Target sequence, a Roadblock/LAMTOR2 domain-containing protein from the Asgard group: MTSESFHDISTEISSGTLKVRIMELQNGLLILLSDSDEFRLGLSAVAMPGMEDRKNPTSTGIFTFDTNAMLIRTLSEQITTISGQSCMVISSVRNLNQLKLMEIMNVLKGILTA

Starting antibody Fv, heavy-chain and light-chain variable domains: VH: QVQLVQSGAEVKKPGSSVKVSCKASGYILRSYAIHWVRQAPGQGLEWIGYINILLGLTEYNQKFKDKATITADESTNTAYMELSSLRSEDTAVYYCARYLVALKYWGQGTLVTVSS VL: DIQMTQSPSTLSASVGDRVTITCSASSSVSRLHWYQQKPGKAPKLLIYTVSNLQSGVPARFSGSGSGTEFTLTISSLQPDDFATYYCHQSNNHPSTFGQGTKVEVK

Computed backbone of the complex, before any changes:
Amino acid sequence: MTSESFHDISTEISSGTLKVRIMELQNGLLILLSDSDEFRLGLSAVAMPGMEDRKNPTSTGIFTFDTNAMLIRTLSEQITTISGQSCMVISSVRNLNQLKLMEIMNVLKGILTA
Amino acid sequence: QVQLVQSGAEVKKPGSSVKVSCKASGYILRSYAIHWVRQAPGQGLEWIGYINILLGLTEYNQKFKDKATITADESTNTAYMELSSLRSEDTAVYYCARYLVALKYWGQGTLVTVSS
Amino acid sequence: DIQMTQSPSTLSASVGDRVTITCSASSSVSRLHWYQQKPGKAPKLLIYTVSNLQSGVPARFSGSGSGTEFTLTISSLQPDDFATYYCHQSNNHPSTFGQGTKVEVK
Repeated sequence: MTSESFHDISTEISSGTLKVRIMELQNGLLILLSDSDEFRLGLSAVAMPGMEDRKNPTSTGIFTFDTNAMLIRTLSEQITTISGQSCMVISSVRNLNQLKLMEIMNVLKGILTA
Repeated sequence: QVQLVQSGAEVKKPGSSVKVSCKASGYILRSYAIHWVRQAPGQGLEWIGYINILLGLTEYNQKFKDKATITADESTNTAYMELSSLRSEDTAVYYCARYLVALKYWGQGTLVTVSS
Repeated sequence: DIQMTQSPSTLSASVGDRVTITCSASSSVSRLHWYQQKPGKAPKLLIYTVSNLQSGVPARFSGSGSGTEFTLTISSLQPDDFATYYCHQSNNHPSTFGQGTKVEVK
């Protein structure tokens, strides 16, 4: 129970409180995002690093219900880009849009790279 | 299990240099920034700088920019900090630490003593 | 640079006391962390991002604050809590620590 490789962060973005859970797995990161008091299943994607000759991450959506598939895939790819690790992102942030994606990514940069 | 193991204590003469190593295990060094922090005897913690291999970033506290050089060797999963032109004021314990959210994993510290 | 100032520098307390340590930043920070250090040992992360308790840290530790003013509270001091405590900001480089607060036996 103790010494678990995860961290919970609450922070303010323009639309309210963002909750983040980051779990280190042996082979990557699991990142949960919520705009409420609870984490829930929602928009999700996985990404993995590109090979040396091809630097762009690859990704796929897992739970995508509409045009937001691009947003969650982009977020997962950006996380993989700055961390160098495969990741899975699960977001229950309501009304995900480009502004929220940018704000979430800024938060994650401070968590992952500082 | 993430672990940072530093090289052993050093006794150095003024004007010489020292290179402290920080070997990471349980993760790939490239994926997380390694920070260096010093603590002079009886004093507080002082941030020296960091390296993020993946992003190609190395940054220094301006106080240490001409004193410290931070490098890494991915093939050995080891970060290094070299201190040049040592003076008695450089006597301190030097720590490496890995960043994720905060500095959770710390090396055991390396005492560098500079005396004539 | 963001200066971090802790108060008090030294605190004498007894087991069972409620202990409060404050940390003031010269400009607003959100990534503020607290560490405990015992003689001869590396610092240990207690609280990250103002108020989040690190896994394995006893529940008697808590953090609060926002903007430029932050506190670390130990609700009922235990023998293991006599140590030096540091606040730390990671919003801006250079990343900076407070000067430390030594909690010692009364």

The site on the target combines the N-terminal loop and strand (M1 to T11), strand residues I22, E24 and L29, a helix end and loop (T81 to Q85), and the C-terminal helix and tail (N106 to A114). Residues are numbered sequentially along each chain, not by an antibody convention. Antibody residues are marked heavy-chain or light-chain, and unmarked residues belong to the target.

Nothing here was measured: all structures and all effects on binding are model predictions. Each candidate is made from, and compared with, the best design so far, called the reference, which is initially the starting Fv.

## Candidate 1: heavy-chain L55M

Heavy-chain L55, in CDR-H2, rests against T113 near the end of the target. Its replacement with methionine is predicted to be deleterious, and the reference is retained.

The methionine leaves T113 and only grazes I82. Both side chains are hydrophobic, but the flexible, unbranched one may settle less well on this surface than leucine does.

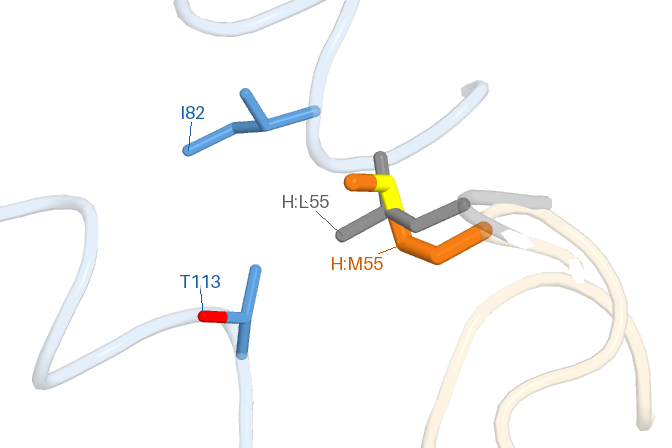
Heavy-chain L55M with target I82 and T113, showing the old side chain in gray, the new one in orange and target residues in blue. Each close-up shows one of several predicted models, with close polar atoms joined by dashes; the text follows the consensus of the predictions, so the two can differ.

## Candidate 2: light-chain S55Y

Light-chain S55, in CDR-L2, forms a hydrogen bond with the backbone of E4. With tyrosine in its place, predicted binding is improved, and this candidate becomes the reference.

The hydrogen bond gives way to packing against S5. A broad ring can cover more of the N-terminal segment than serine can, which probably outweighs the loss of a polar contact.

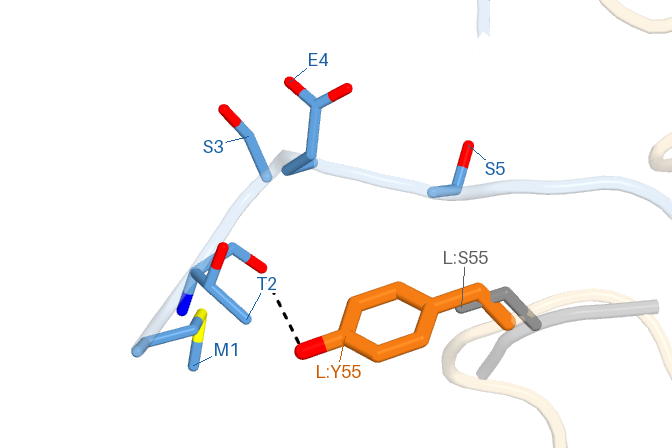
Light-chain S55Y beside target residues M1 to S5.

## Candidate 3: heavy-chain R98I

Heavy-chain R98, at the base of CDR-H3, forms a salt bridge with E24. The isoleucine variant is strongly disfavored by the calculation and is discarded.

The complex cannot be modelled reliably, so no new contacts can be assigned. Isoleucine has neither the reach nor the charge of arginine, and presumably leaves the E24 carboxylate without its partner.

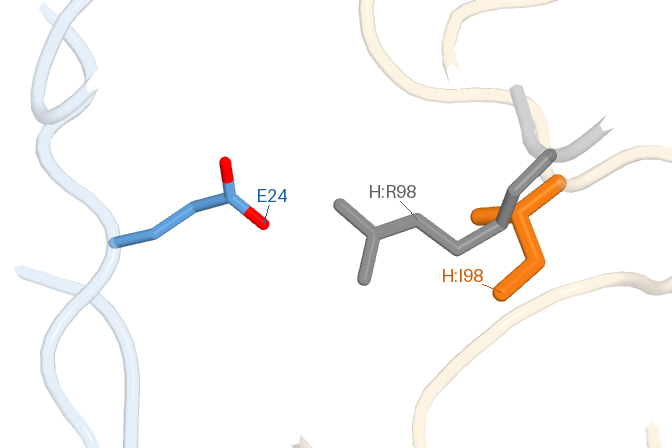
Heavy-chain R98I and target E24.

## Candidate 4: heavy-chain L54P

Heavy-chain L54, in CDR-H2, lies against I82, S83 and G84, where a target helix runs into a loop. Proline here gives a better predicted binder, which is adopted as the reference.

The proline keeps the contacts with S83 and G84, and its surroundings adjust. Heavy-chain N52 gains a hydrogen bond to the I82 backbone, the heavy-chain S31 backbone gains one to Q85, and heavy-chain Y32 now meets L29. Heavy-chain H35 loses its hydrogen bond to the A114 backbone, and heavy-chain L55 leaves T113. The compact, rigid ring may hold CDR-H2 in a shape that seats the heavy chain better against the target loop.

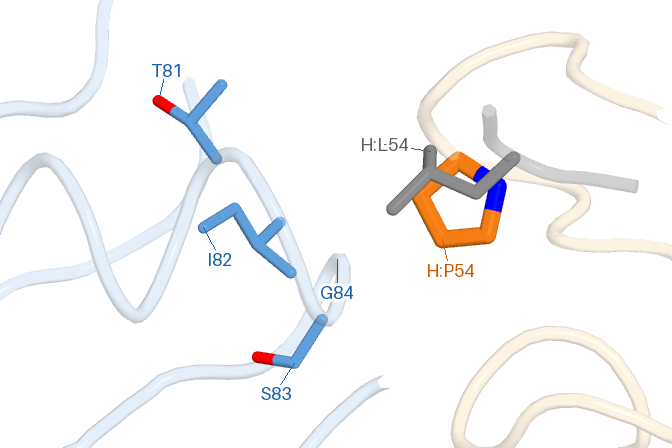
Heavy-chain L54P with target T81, I82, S83 and G84.

## Candidate 5: heavy-chain Y50G

Heavy-chain Y50, in CDR-H2, makes only marginal contact with T113. Changing it to glycine sharply reduces predicted binding, and the mutation is not kept.

Glycine has no persistent contact with the target. Heavy-chain Y32 loses its packing on E24 and L29, and the heavy-chain S31 backbone loses its bond to Q85, while heavy-chain K104 picks up E4 and H7. So large an effect from so light a contact suggests that the ring supports the shape of the antibody's binding surface.

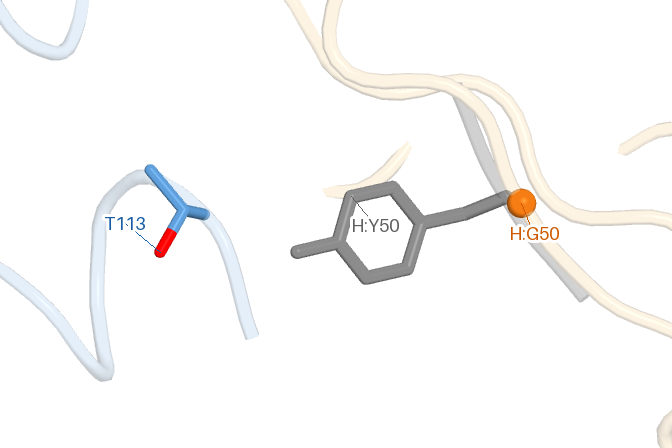
Heavy-chain Y50G and target T113.

## Candidate 6: heavy-chain Y50F

The same heavy-chain tyrosine, at the edge of T113, is replaced by phenylalanine. This is predicted to be neutral, so the tyrosine stays.

Phenylalanine brushes T113 in the same way. Read alongside the glycine result, this suggests that the position needs the bulk of the ring and can do without the hydroxyl.

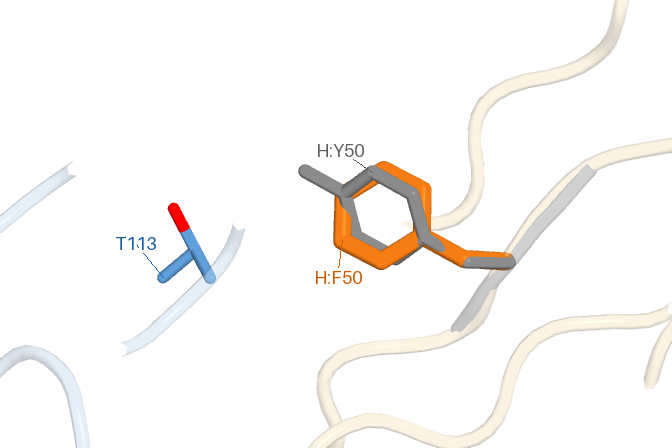
Heavy-chain Y50F next to target T113.

## Candidate 7: heavy-chain R98G

Heavy-chain R98, the salt-bridge partner of E24, is mutated to glycine. The candidate ranks lower than the reference and is set aside.

Glycine makes no lasting target contact, and heavy-chain Y32 loses its hold on L29 and Q85. New contacts from heavy-chain A33 to T113 and from heavy-chain K104 to H7 do not make up the difference. As with isoleucine, the missing charge pair is the likely cause.

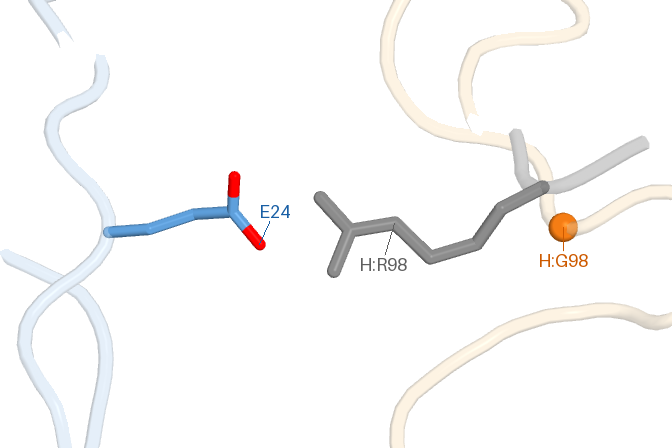
Heavy-chain R98G and target E24.

## Candidate 8: heavy-chain R98F

Phenylalanine now takes the place of the heavy-chain arginine that pairs with E24. The result is a much poorer predicted binder, and the arginine is retained.

The ring finds no stable contact, and heavy-chain Y32 loses its packing on E24 and L29 and its hydrogen bond to Q85. Heavy-chain A33, V101 and K104 gain contacts with T113, I111 and H7, respectively. Size evidently does not substitute for charge. Isoleucine and phenylalanine both fare worse than glycine, perhaps because a bulky nonpolar group also crowds the site or keeps water from the unpaired carboxylate.

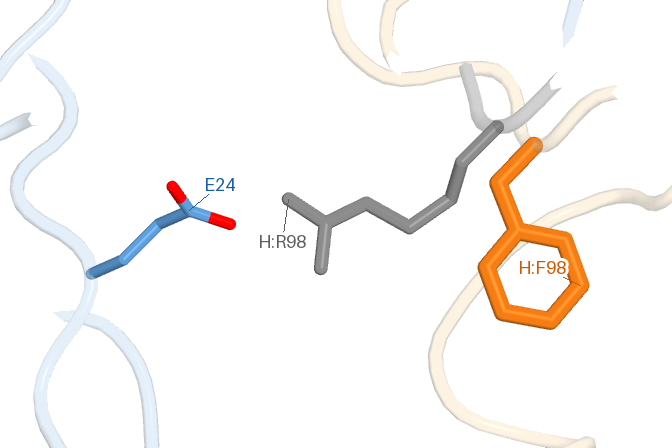
Heavy-chain R98F with target E24.

## Candidate 9: heavy-chain Y32R

Heavy-chain Y32, in CDR-H1, packs against E24, L29 and Q85 and also hydrogen-bonds to Q85. Arginine at this position is disfavored by the calculation and is not carried forward.

The arginine forms a salt bridge with E24, touches S83 and keeps both interactions with Q85, but it misses L29. Heavy-chain K104 also pairs with E24 and meets H7, and heavy-chain Y27 reaches Q26. Meanwhile heavy-chain S31 loses Q85 and heavy-chain Y99 loses L112. Because heavy-chain R98 already serves E24 in the reference, further positive charge probably adds less than the flat ring contributed through packing.

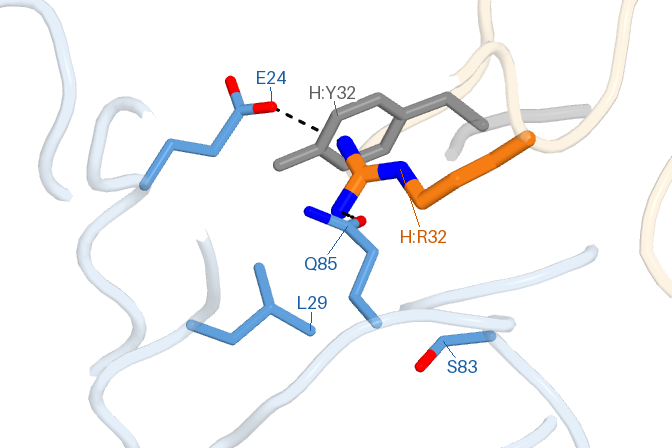
Heavy-chain Y32R among target E24, L29, S83 and Q85.

## Candidate 10: heavy-chain Y99F

Heavy-chain Y99, in CDR-H3, lies along I111, L112, T113 and A114 and hydrogen-bonds to the G110 backbone. With phenylalanine, predicted binding is essentially unchanged, and the reference stands.

The ring keeps all of its packing on the target's C-terminus. The hydrogen bond disappears at no evident cost, suggesting that the ring supplies most of this residue's contribution.

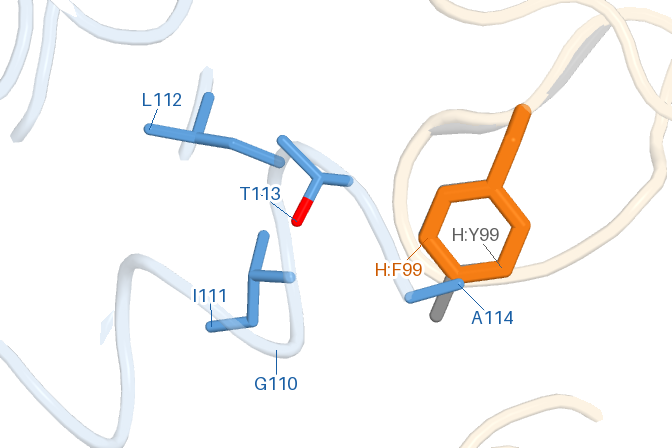
Heavy-chain Y99F against target residues G110 to A114.

## Candidate 11: light-chain Y48F

Light-chain Y48, a framework residue, packs against H7 and hydrogen-bonds to the D8 backbone. The mutation to phenylalanine is predicted to be deleterious and is dropped.

Packing on H7 survives, but the bond to D8 is lost, as is the one that light-chain N52 makes to the same residue's backbone. Unlike those of heavy-chain Y50 and Y99, this hydroxyl appears to matter, probably by securing the N-terminal strand against the light chain.

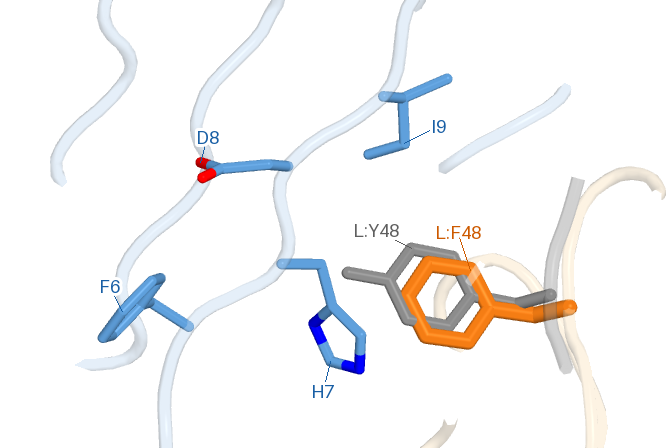
Light-chain Y48F with target F6, H7, D8 and I9.

## Candidate 12: heavy-chain Y99Q

Heavy-chain Y99, which bonds to the G110 backbone and covers I111 to A114, is changed to glutamine. The candidate ranks far lower, leaving the reference in place.

No trustworthy arrangement of the complex emerges. Glutamine can form hydrogen bonds but lacks a broad nonpolar face. Since phenylalanine is tolerated, the likely loss is the ring's packing on this largely hydrophobic stretch.

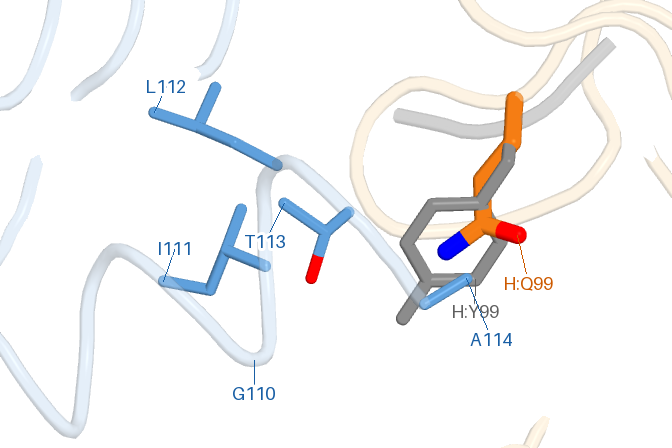
Heavy-chain Y99Q and target residues G110 to A114.

## Candidate 13: heavy-chain S31H

Heavy-chain S31, in CDR-H1, rests on Q85 and hydrogen-bonds to it through its own backbone. Histidine here is predicted to be beneficial, and the candidate becomes the new reference.

Both interactions persist and no new partner appears, so the contacts do not explain the gain. The larger, still polar imidazole may simply cover Q85 more fully.

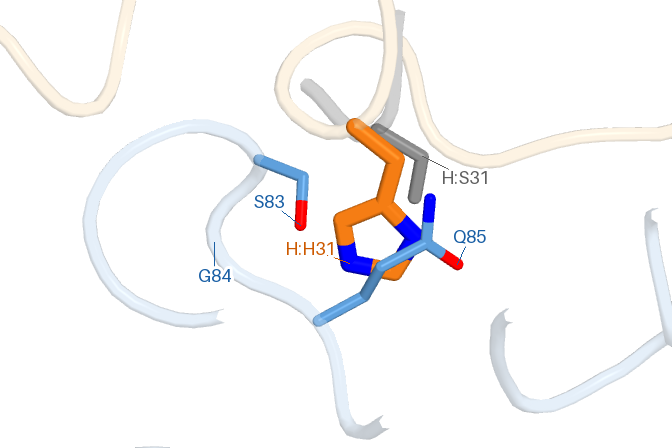
Heavy-chain S31H beside target S83, G84 and Q85.

## Candidate 14: light-chain S30N

Light-chain S30, in CDR-L1, only just reaches T11. The asparagine variant ranks level with the reference and is not adopted.

Asparagine forms a hydrogen bond with T11, while heavy-chain Y99 loses contact with I111. A bond at the rim of the interface probably gains little, because water can satisfy the same groups.

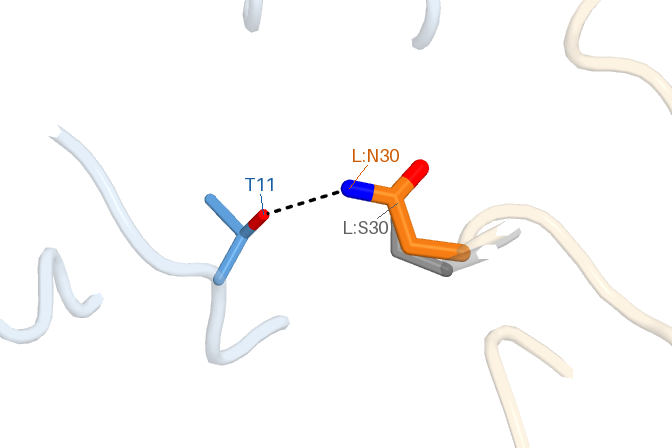
Light-chain S30N and target T11.

## Candidate 15: light-chain N52S

Light-chain N52, in CDR-L2, hydrogen-bonds to the D8 backbone. Serine leaves predicted binding about the same, so the asparagine remains.

The serine preserves that bond, and heavy-chain Y32 gains one to E24. Either small polar side chain seems able to serve the target backbone here.

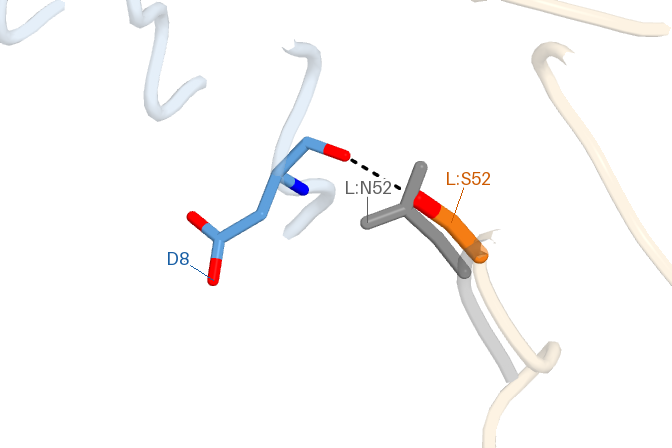
Light-chain N52S with target D8.

## Candidate 16: heavy-chain Y105G

Heavy-chain Y105, at the end of CDR-H3, is in faint contact with E4. Predicted binding is reduced when it becomes glycine, and the mutation is discarded.

Glycine does not engage the target. Heavy-chain Y32 gives up L29 and its hydrogen bond to Q85 while gaining one to E24. Heavy-chain L100 leaves L112, and heavy-chain A33 and Y50 pack against T113. These scattered shifts suggest that the tyrosine helps position CDR-H3 and its neighbors, a role that flexible glycine cannot fill.

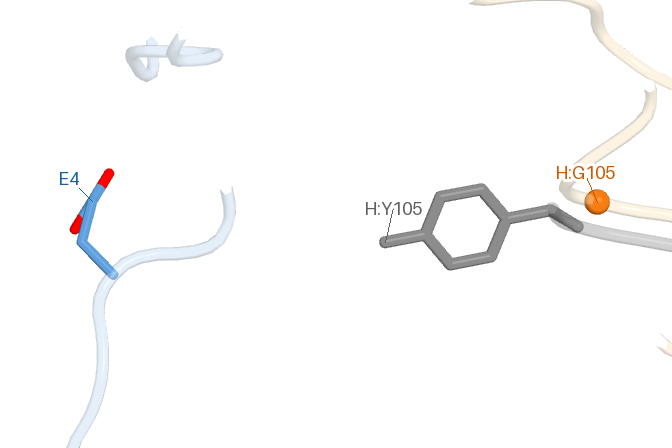
Heavy-chain Y105G and target E4.

## Candidate 17: light-chain S30D

Light-chain S30, which skims T11, is replaced with aspartate. The calculation neither favors nor disfavors the change, and the serine is kept.

Like asparagine, aspartate hydrogen-bonds to T11. Neither the bond nor the negative charge makes an evident difference, consistent with a peripheral, solvent-exposed position.

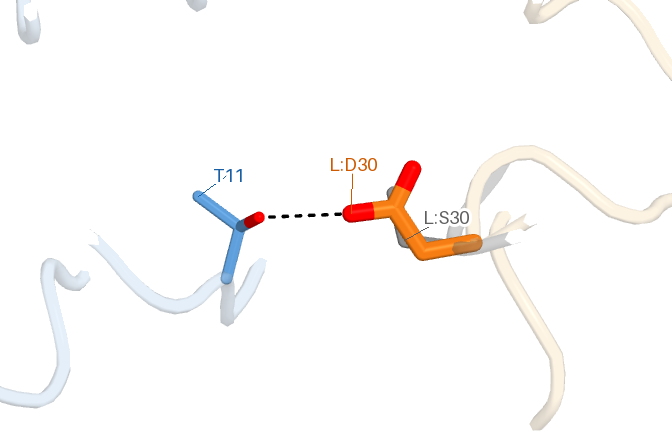
Light-chain S30D next to target T11.

## Candidate 18: light-chain S90G

Light-chain S90, in CDR-L3, lies at the very edge of contact with A114. Glycine is predicted to be neutral, and the reference is unchanged.

The contact with A114 stays marginal. Heavy-chain A33 and Y50 gain packing on T113, and heavy-chain H35 on A114, without a net benefit. The serine side chain appears to contribute little.

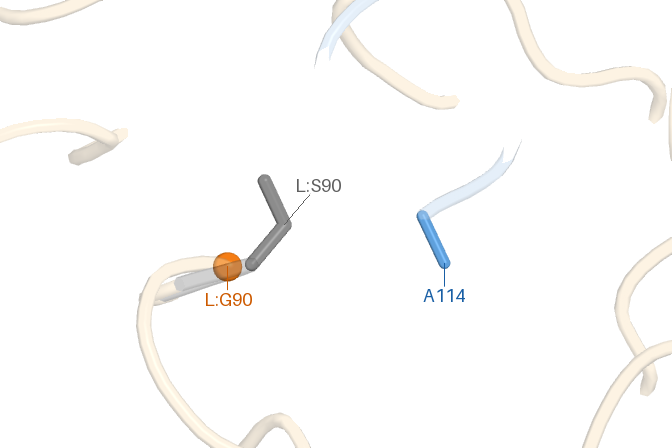
Light-chain S90G and target A114.

## Final design

The best design is candidate 13, which carries light-chain S55Y + heavy-chain L54P + heavy-chain S31H. It is a far better predicted binder than the starting Fv, and its interface is modelled with confidence.

Final sequence: VH: QVQLVQSGAEVKKPGSSVKVSCKASGYILRHYAIHWVRQAPGQGLEWIGYINIPLGLTEYNQKFKDKATITADESTNTAYMELSSLRSEDTAVYYCARYLVALKYWGQGTLVTVSS VL: DIQMTQSPSTLSASVGDRVTITCSASSSVSRLHWYQQKPGKAPKLLIYTVSNLQYGVPARFSGSGSGTEFTLTISSLQPDDFATYYCHQSNNHPSTFGQGTKVEVK

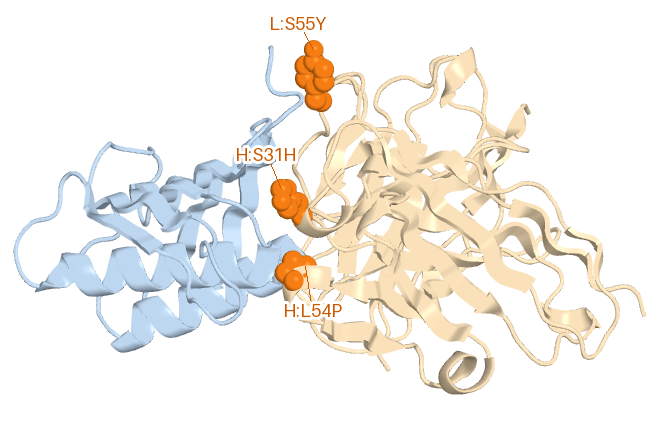
The whole final complex, with the target in pale blue, the antibody in pale orange and the side chains that differ from the start as orange spheres.

## What the predictions favor at this site

At the center, the predictions favor a long, positively charged side chain for E24, supplied by heavy-chain R98, and an aromatic ring along I111 to A114, supplied by tyrosine or phenylalanine at heavy-chain position 99. Heavy-chain L100 and V101 add nonpolar contacts with L112, H7 and I9, and heavy-chain V101 pairs backbone to backbone with I111, although neither position was varied.

Around T81 to Q85, the favored residues are a compact proline at heavy-chain position 54, leucine over methionine at 55, histidine over serine at 31, and a tyrosine at 32 that spans E24, L29 and Q85. Along the N-terminal strand, the D8 backbone is best served by keeping the hydroxyl of light-chain Y48, with either asparagine or serine at light-chain position 52. A large ring is favored at light-chain position 55, where tyrosine covers M1, S3 and E4 in the final model.

The predictions argue against uncharged replacements for heavy-chain R98, especially bulky nonpolar ones, against glutamine in place of the heavy-chain Y99 ring, and against trading heavy-chain Y32 for another positive charge near E24. They also disfavor glycine at heavy-chain Y50 and Y105, whose rings seem to support the binding surface despite little direct contact. Light-chain positions 30 and 90 tolerate the changes tried, and an added hydrogen bond to T11 brings no predicted gain.